The surface that the nanobody covers on its target, a PqqD family protein from Eubacteriales, consists of a short strand with its flanking loops and an adjoining helical face, where charged and nonpolar side chains lie close together. Everything said here about binding derives from a computed assessment of a modelled interface; neither structures nor outcomes are measured.

The target sequence is: MKLSPNFLIHVQDDEHLLIPVSDAKFSGVVRGNKTFGAIISCLKDETTEEGIVESLKAQFEGADEEVIKADVAKALSELRKIEAITD

The starting nanobody sequence is: EVQLVESGGGLVQPGGSLRLSCAASGFSASDSKMAWFRQAPGKEREFVAESLSGAMEIYGASVVGRFTMSRDDSKNTVYLQMNSLRAEDTAVYYCAASLDVKADGGFDYWGQGTLVTVSS

Modelled complex:
């Protein structure tokens, strides 16, 4: 999986924005924190859900693995609903 | 028992602001997907905004740059700050929650709504 080319990543004032650049179904904006930013950074290149979880574990030392897995699964589910992920 | 109670609706002039509140009980709002929807007279219910555990927020195109979600975890409450209000923002606003990760994209719980009227 990776980020759809129909979305742009923009970082401003510690906010991570995902902005659509096509007239696809989704025409709104996604705004997220550092955790969200780490997830979409992994999606710049081909990866897997497990690869994202491992990357977050490395970045957020001491975080509960099960919490990271749940957060990643939820974020990916939402990103797929707006067609922000391609396989 | 899970409950969502909206408040803060009212009559406001175009260009004005309102803050809606959604008080949650029976579950932790900070651990849940929380959303705002609205329904104008004679129209289908429209997605406004959602917040996924504070990590991620999604806004509909009609409200981008004008509406902002926030949370107060000490009060188990989510907010919708509505700025630069327009007549087309007139609607009943509903708070919604999804507590289950396996939810099929719907929301399990809904408040009864709060009316926002934007009129001169």
């Amino acid at each position: 999986m990776k980020l759809s080319p129909n979305f742009l990543i923009h970082v401003q004032d510690d906010e991570h924005l995902l902005i659509p650049v096509s007239d696809a179904k989704f025409s709104g904006v996604v705004r997220g924190n550092k955790t969200f930013g780490a997830i979409i950074s992994c999606l710049k290149d081909e990866t897997t859900e497990e690869g994202i979880v491992e990357s977050l574990k490395a970045q957020f030392e001491g975080a509960d693995e099960e919490v990271i897995k749940a957060d990643v699964a939820k974020a990916l589910s939402e990103l797929r609903k707006i067609e922000a992920i391609t396989d | 028992e899970v409950q969502l109670v909206e408040s803060g609706g009212g009559l406001v002039q175009p260009g004005g602001s309102l803050r809606l509140s959604c008080a949650a009980s029976g579950f932790s709002a900070s651990d849940s997907k929380m959303a705002w929807f609205r329904q104008a007279p004679g129209k289908e219910r429209e997605f406004v905004a959602e917040s996924l555990s504070g990590a991620m927020e999604i806004y509909g195109a009609s409200v981008v740059g004008r509406f902002t979600m926030s949370r107060d975890d000490s009060k188990n409450t989510v907010y919708l700050q509505m700025n630069s209000l327009r007549a087309e923002d007139t609607a009943v606003y509903y708070c919604a929650a999804s507590l289950d990760v396996k939810a099929d994209g719907g929301f399990d719980y809904w408040g009864q709504g709060t009316l926002v009227t934007v009129s001169s």

In the starting model, CDR2 runs alongside the target strand, with binder Ala55, Glu57 and Tyr59 forming backbone hydrogen bonds to target Asn33, Arg31 and Val29, respectively. Glu57 also makes a salt bridge with Arg31, while binder Met56 and Ile58 rest against largely nonpolar surface. Each mutant is built from and compared with the baseline, the best design up to that point.

The first mutant combines p.Lys33Phe, p.Ile58Pro and p.Gly105Val, and is disfavored by the calculation. In the baseline, binder Lys33 forms a salt bridge with target Glu78, Ile58 lies against target Phe26 and Val30, and Gly105 grazes target Lys81. The mutant cannot be placed reliably, so its contacts are unknown. Proline may distort the paired CDR2 strand, but its effect cannot be separated from the others.

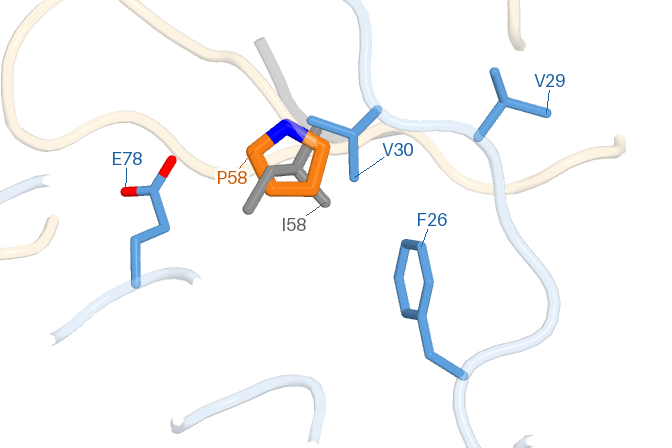
The p.Ile58Pro change, with the old side chain in gray, the new one in orange, and target Phe26, Val29, Val30 and Glu78 in blue. Dashes in these pictures mark polar contacts in a single prediction; the description keeps to bonds found in a majority of the models.

Together, p.Leu52Tyr, p.Ile58Arg and p.Ser98Asp are predicted to weaken binding greatly. Beforehand, binder Leu52 contacts target Lys74, and Ser98 in CDR3 has no consistent partner; afterwards, no dependable complex emerges. A charged arginine is plausibly a poor match for the nonpolar patch beneath Ile58, although this mutant does not isolate it.

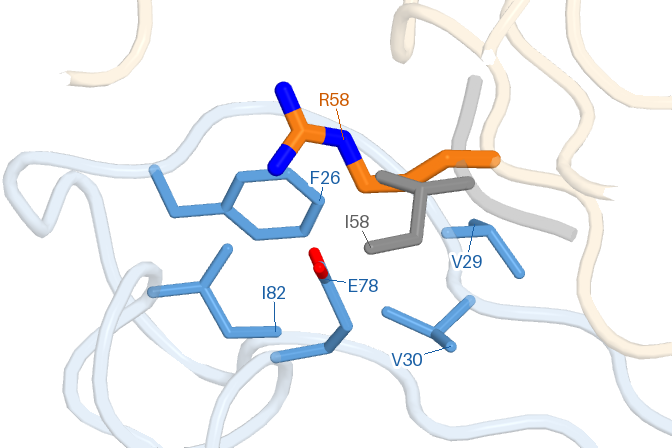
The p.Ile58Arg change beside target Phe26, Val29, Val30, Glu78 and Ile82.

The CDR2 change p.Ala55Ile is strongly favored by the calculation. Isoleucine keeps alanine's backbone hydrogen bond to target Asn33 and adds packing against target Phe36 and Asp71, while neighboring binder Gly54 gains a backbone hydrogen bond to Asn33. The larger nonpolar side chain appears to fill space that a methyl group leaves open, without disturbing the strand pairing. This mutant becomes the baseline.

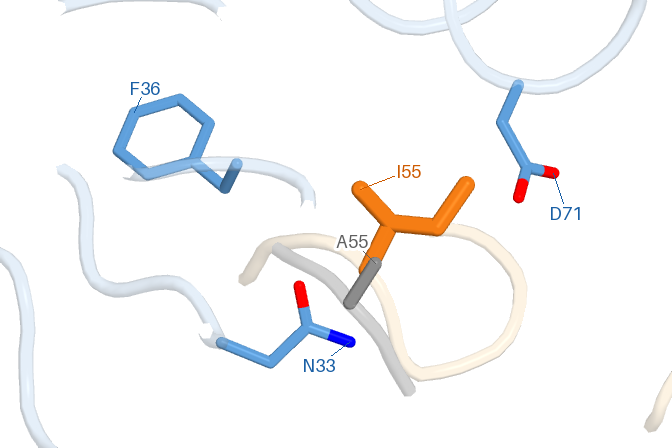
The p.Ala55Ile change with target Asn33, Phe36 and Asp71.

In CDR1, p.Lys33Val leaves predicted binding essentially unchanged. The lysine pairs with target Glu78 but also sits near the like charge of target Lys81, whereas valine only brushes Glu78. Losing an attraction and a repulsion together may roughly balance out. The baseline keeps Lys33.

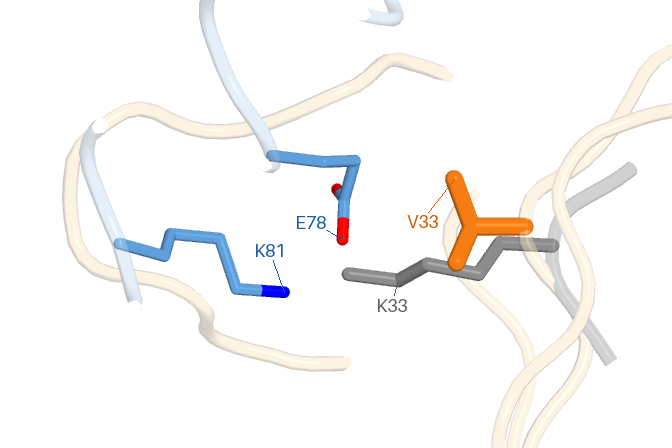
The p.Lys33Val change near target Glu78 and Lys81.

A mutant carrying p.Glu50Ile, p.Ser53Arg and p.Ile58Lys is heavily disfavored. In the baseline, binder Glu50 lies near the similarly charged target Glu78, and Ser53 makes only glancing contact with target Lys74. No trustworthy arrangement is found for the mutant. Lysine at 58 would bring charge onto target Phe26 and Val30, and arginine at 53 could repel Lys74, but both explanations are conjectural.

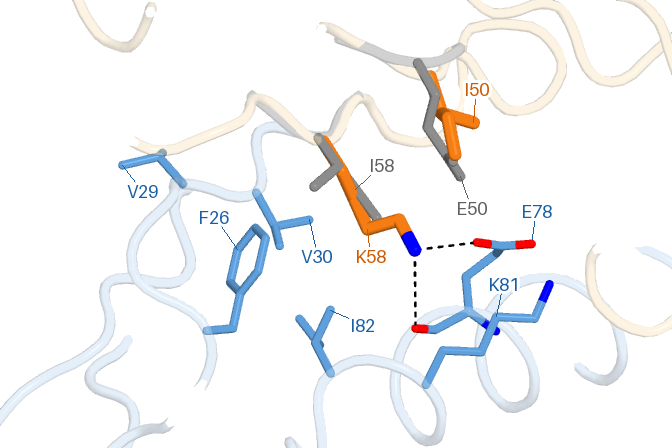
The p.Ile58Lys and p.Glu50Ile changes with target Phe26, Val29, Val30, Glu78, Lys81 and Ile82.

With p.Met56Ser, predicted binding weakens sharply. This CDR2 methionine reaches target Val30, Phe36, Ala75 and Glu78, spanning strand and helices, whereas serine retains only Phe36. Binder Leu52 and Ile55 pick up some packing, but the Lys33 salt bridge disappears, as do contacts from framework Ala61 and Val64 to target Ser27 and Gly28. A long nonpolar side chain here seems to seat the wider interface.

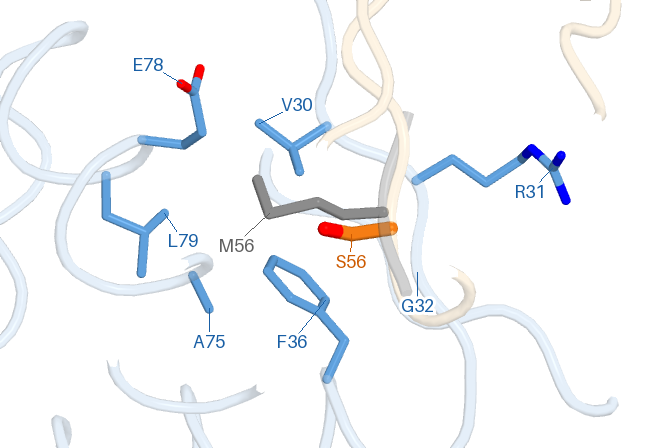
The p.Met56Ser change among target Val30, Arg31, Gly32, Phe36, Ala75, Glu78 and Leu79.

The combination of p.Glu50Tyr, p.Tyr59Ala and p.Gly105Asp is strongly disfavored by the calculation. Baseline Tyr59 leans on target Arg31 in addition to its backbone bond with Val29, while binder Glu50 and Gly105 lie near target Glu78 and Lys81, respectively. Alanine would give up the aromatic packing, but the mutant's placement is too uncertain to show which change matters.

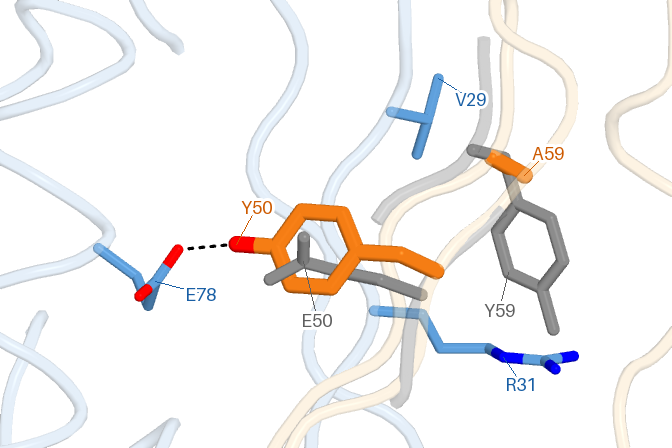
The p.Tyr59Ala and p.Glu50Tyr changes with target Val29, Arg31 and Glu78.

On its own, p.Leu52Tyr is predicted to strengthen binding. Where leucine contacts target Lys74, tyrosine covers both Lys74 and Glu78, probably because its broad ring can lie across their aliphatic stems. Binder Glu50 gains packing against Glu78 and a salt bridge with target Lys81, and Ser53 settles against Lys74, although the Gly54 hydrogen bond is lost. Tyr52 joins Ile55 in the baseline. The earlier loss in a mutant containing this tyrosine therefore probably reflects its companion changes or the different background.

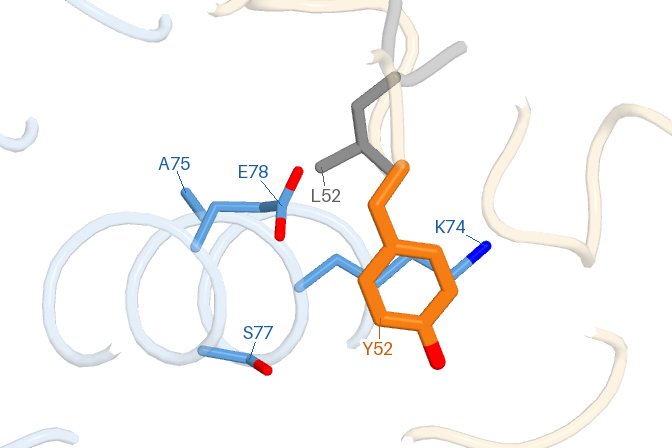
The p.Leu52Tyr change beside target Lys74, Ala75, Ser77 and Glu78.

At the adjacent position, p.Ser53Lys is disfavored. Serine's contact with target Lys74 gives way to packing and a salt bridge with target Asp71, to which binder Tyr52 now also hydrogen bonds. However, binder Glu50 and Tyr52 lose their packing against Glu78, the bridge from Glu50 to Lys81 breaks, and binder Lys33 comes up against target Lys74. These losses and the meeting of positive charges may outweigh the new ion pair, and Ser53 stays.

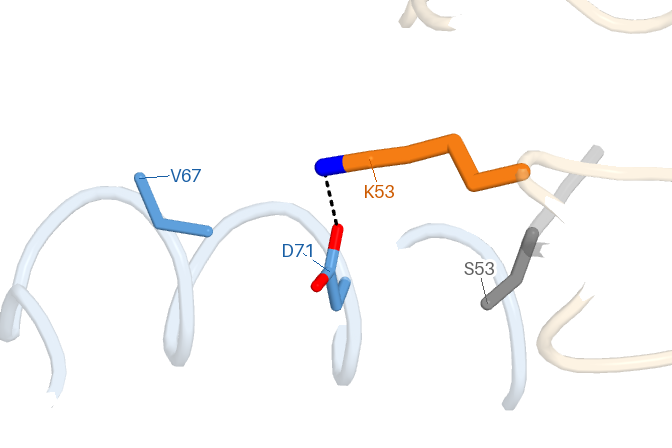
The p.Ser53Lys change with target Val67 and Asp71, the old binder superimposed on the new pose.

The CDR3 change p.Asp100Arg makes no appreciable difference to the calculation. Neither side chain engages the target consistently, which may explain why a charge reversal is tolerated. Binder Ser53 gains a hydrogen bond to target Asp71 without evident benefit, and the change is not retained.

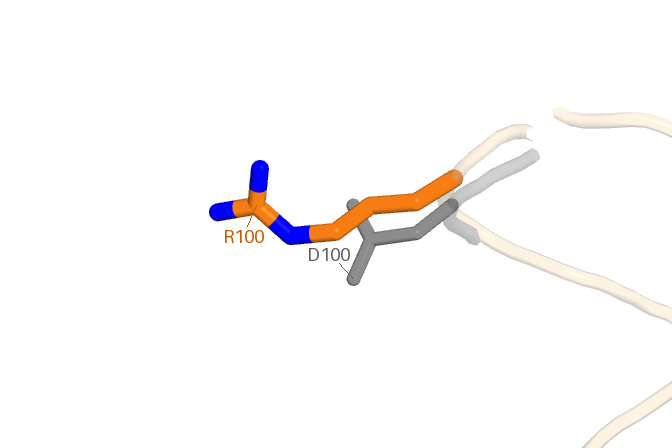
The p.Asp100Arg change, with no target residue near enough to be drawn.

Made on the baseline containing Tyr52, p.Lys33Val is predicted to weaken binding. Here the lysine has no salt bridge and merely sits near target Lys81, while valine packs against target Lys74 and Glu78. Binder Tyr52 trades Glu78 for target Asp71, and Glu50 and Ser53 lose their packing against Glu78 and Lys74, respectively. Since the same change is neutral on the earlier baseline, its effect seems to depend on how CDR2 settles around it. Lys33 is kept.

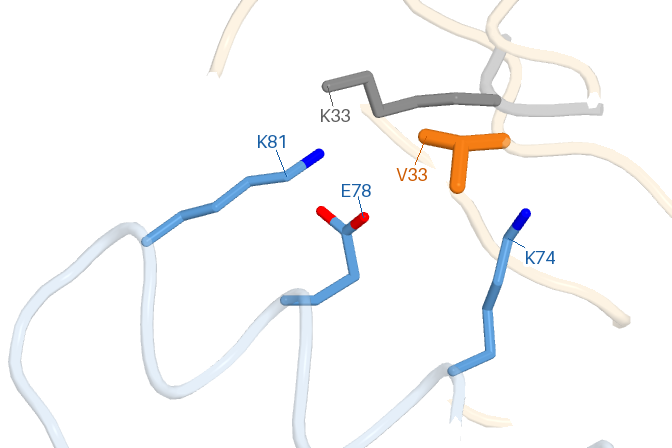
The p.Lys33Val change with target Lys74, Glu78 and Lys81.

When p.Tyr52Asp, p.Ser53Ala and p.Tyr59Asp are introduced together, the calculation disfavors the mutant by a wide margin. In the baseline, Tyr52 and Ser53 rest on target Lys74, Tyr52 also covers Glu78, and Tyr59 lies against Arg31. The mutant yields no credible binding geometry. Exchanging both aromatic rings for short acids plausibly strips away packing, though no single change can be blamed.

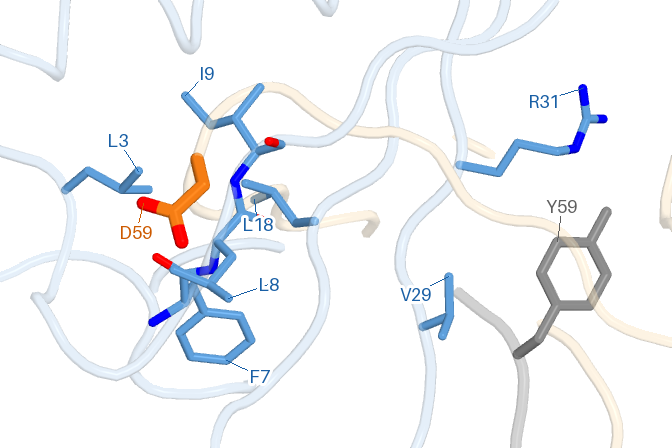
The p.Tyr59Asp change, superimposed on the earlier design's pose, with target Leu3, Phe7, Leu8, Ile9, Leu18, Val29 and Arg31.

For p.Asp31Leu in CDR1, the prediction is much weaker binding. The binder's aspartate only skims target Lys74, and leucine finds no stable partner. Elsewhere, binder Glu50 loses its packing against Glu78 and its bridge to Lys81, and Ser53 no longer packs against Lys74, while Gly54 regains its bond to Asn33. The direct contacts do not explain so large an effect; the aspartate may support the loop's shape or attract Lys74 from a distance. It remains in the baseline.

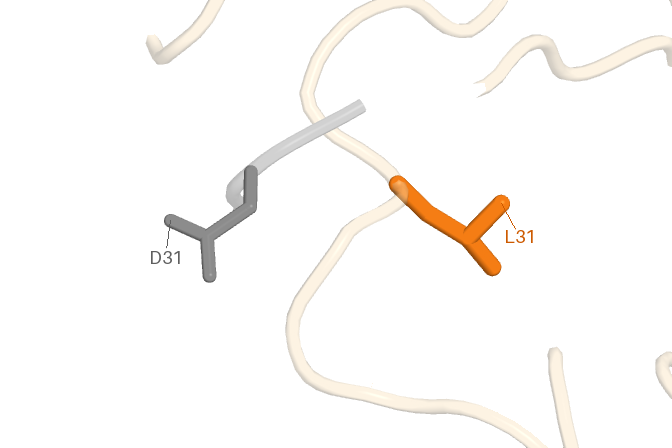
The p.Asp31Leu change, the old binder superimposed on the new pose, with no target residue close enough to show.

The CDR2 change p.Gly54Asp is neither favored nor disfavored. Glycine and aspartate alike make only marginal contact with target Asn33, suggesting that the position has room for a side chain but gains little from this one. The baseline is unchanged.

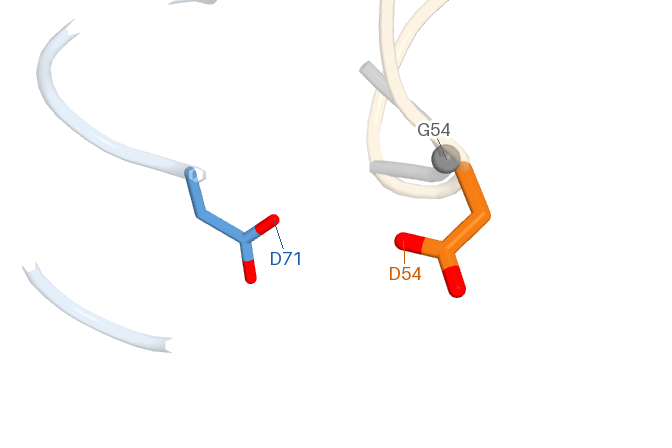
The p.Gly54Asp change with target Asp71.

Combining p.Lys33Val, p.Ser53Lys and p.Gly54Asp is predicted to strengthen binding. Val33 packs against target Glu78, removing a positive charge near Lys81; Lys53 exchanges serine's contact with Lys74 for a salt bridge to target Asp71; and Asp54 turns a marginal contact with Asn33 into a backbone hydrogen bond. Binder Tyr52 leaves Glu78 to pack against and hydrogen bond with Asp71, and Tyr59 gains packing against Val29, while Ile55 and Met56 lose theirs against Asn33 and Val30.

Individually, on this same baseline, two of these changes are disfavored and the third is neutral, so the benefit belongs to the combination. One reading is that Val33 removes the repulsion between binder Lys33 and target Lys74 seen with p.Ser53Lys alone, while Asp54 may offset the adjacent new positive charge. All three enter the baseline.

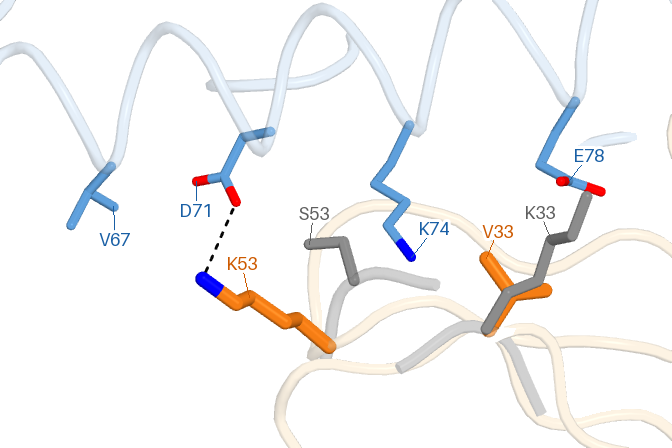
The p.Ser53Lys and p.Lys33Val changes with target Val67, Asp71, Lys74 and Glu78, the old binder superimposed on the new pose.

With p.Ser32Ala in CDR1, predicted binding stays about level. Either residue scarcely reaches target Lys74, so the hydroxyl appears to contribute little. Ser32 is retained.

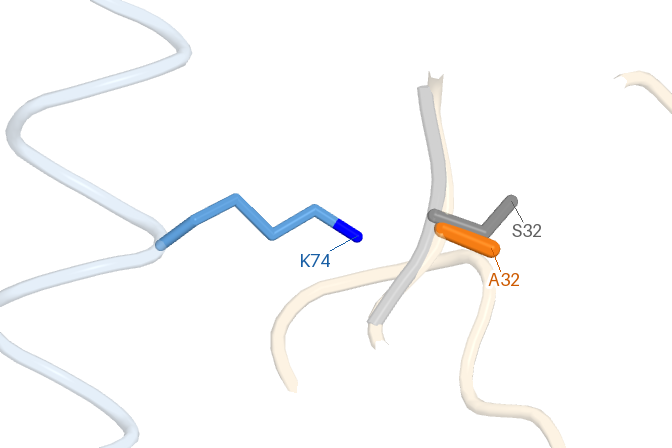
The p.Ser32Ala change beside target Lys74.

The best design overall carries p.Lys33Val, p.Leu52Tyr, p.Ser53Lys, p.Gly54Asp and p.Ala55Ile, and the calculation favors it strongly over the start.

Its sequence is: EVQLVESGGGLVQPGGSLRLSCAASGFSASDSVMAWFRQAPGKEREFVAESYKDIMEIYGASVVGRFTMSRDDSKNTVYLQMNSLRAEDTAVYYCAASLDVKADGGFDYWGQGTLVTVSS

Its interface is modelled with confidence and centers on CDR2. The unaltered CDR3 also engages the helical face, through backbone hydrogen bonds from Ser98 and Leu99 to target Lys74 and from Gly105 to target Lys81, and through packing of Val101 against target Ala73, Lys74 and Ser77.

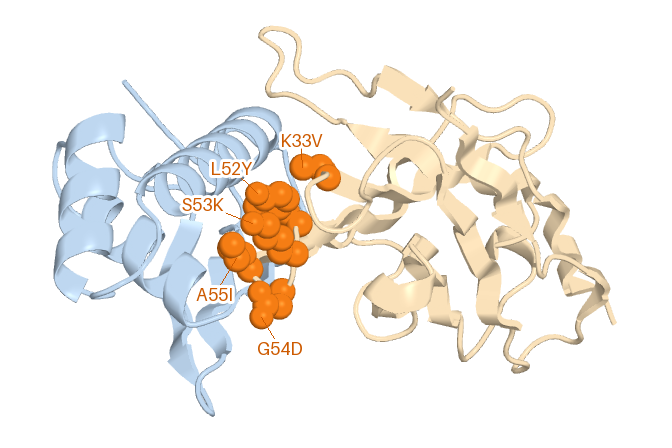
The whole final complex, with the target in pale blue, the binder in pale orange, and side chains that differ from the start as orange spheres.

Against this target, the predictions favor a binder whose CDR2 backbone pairs with target Val29, Arg31 and Asn33 and presents substantial nonpolar side chains along that stretch. The clearest evidence is for binder Ile55 and Met56, both against target Phe36, and for tyrosine at 52 over target Lys74. Nonpolar Ile58 and aromatic Tyr59 also appear worth keeping, though they are altered only in combinations, and the salt bridge from Glu57 to Arg31 persists untested. A lysine at binder position 53, facing target Asp71, is favored in the company of Val33 and Asp54 but not alone. Binder positions 32 and 100 tolerate the changes tried. The predictions argue against a small polar residue at 56, against leucine in place of Asp31 and, more tentatively, against proline or positive charge at 58 and loss of the ring at 59.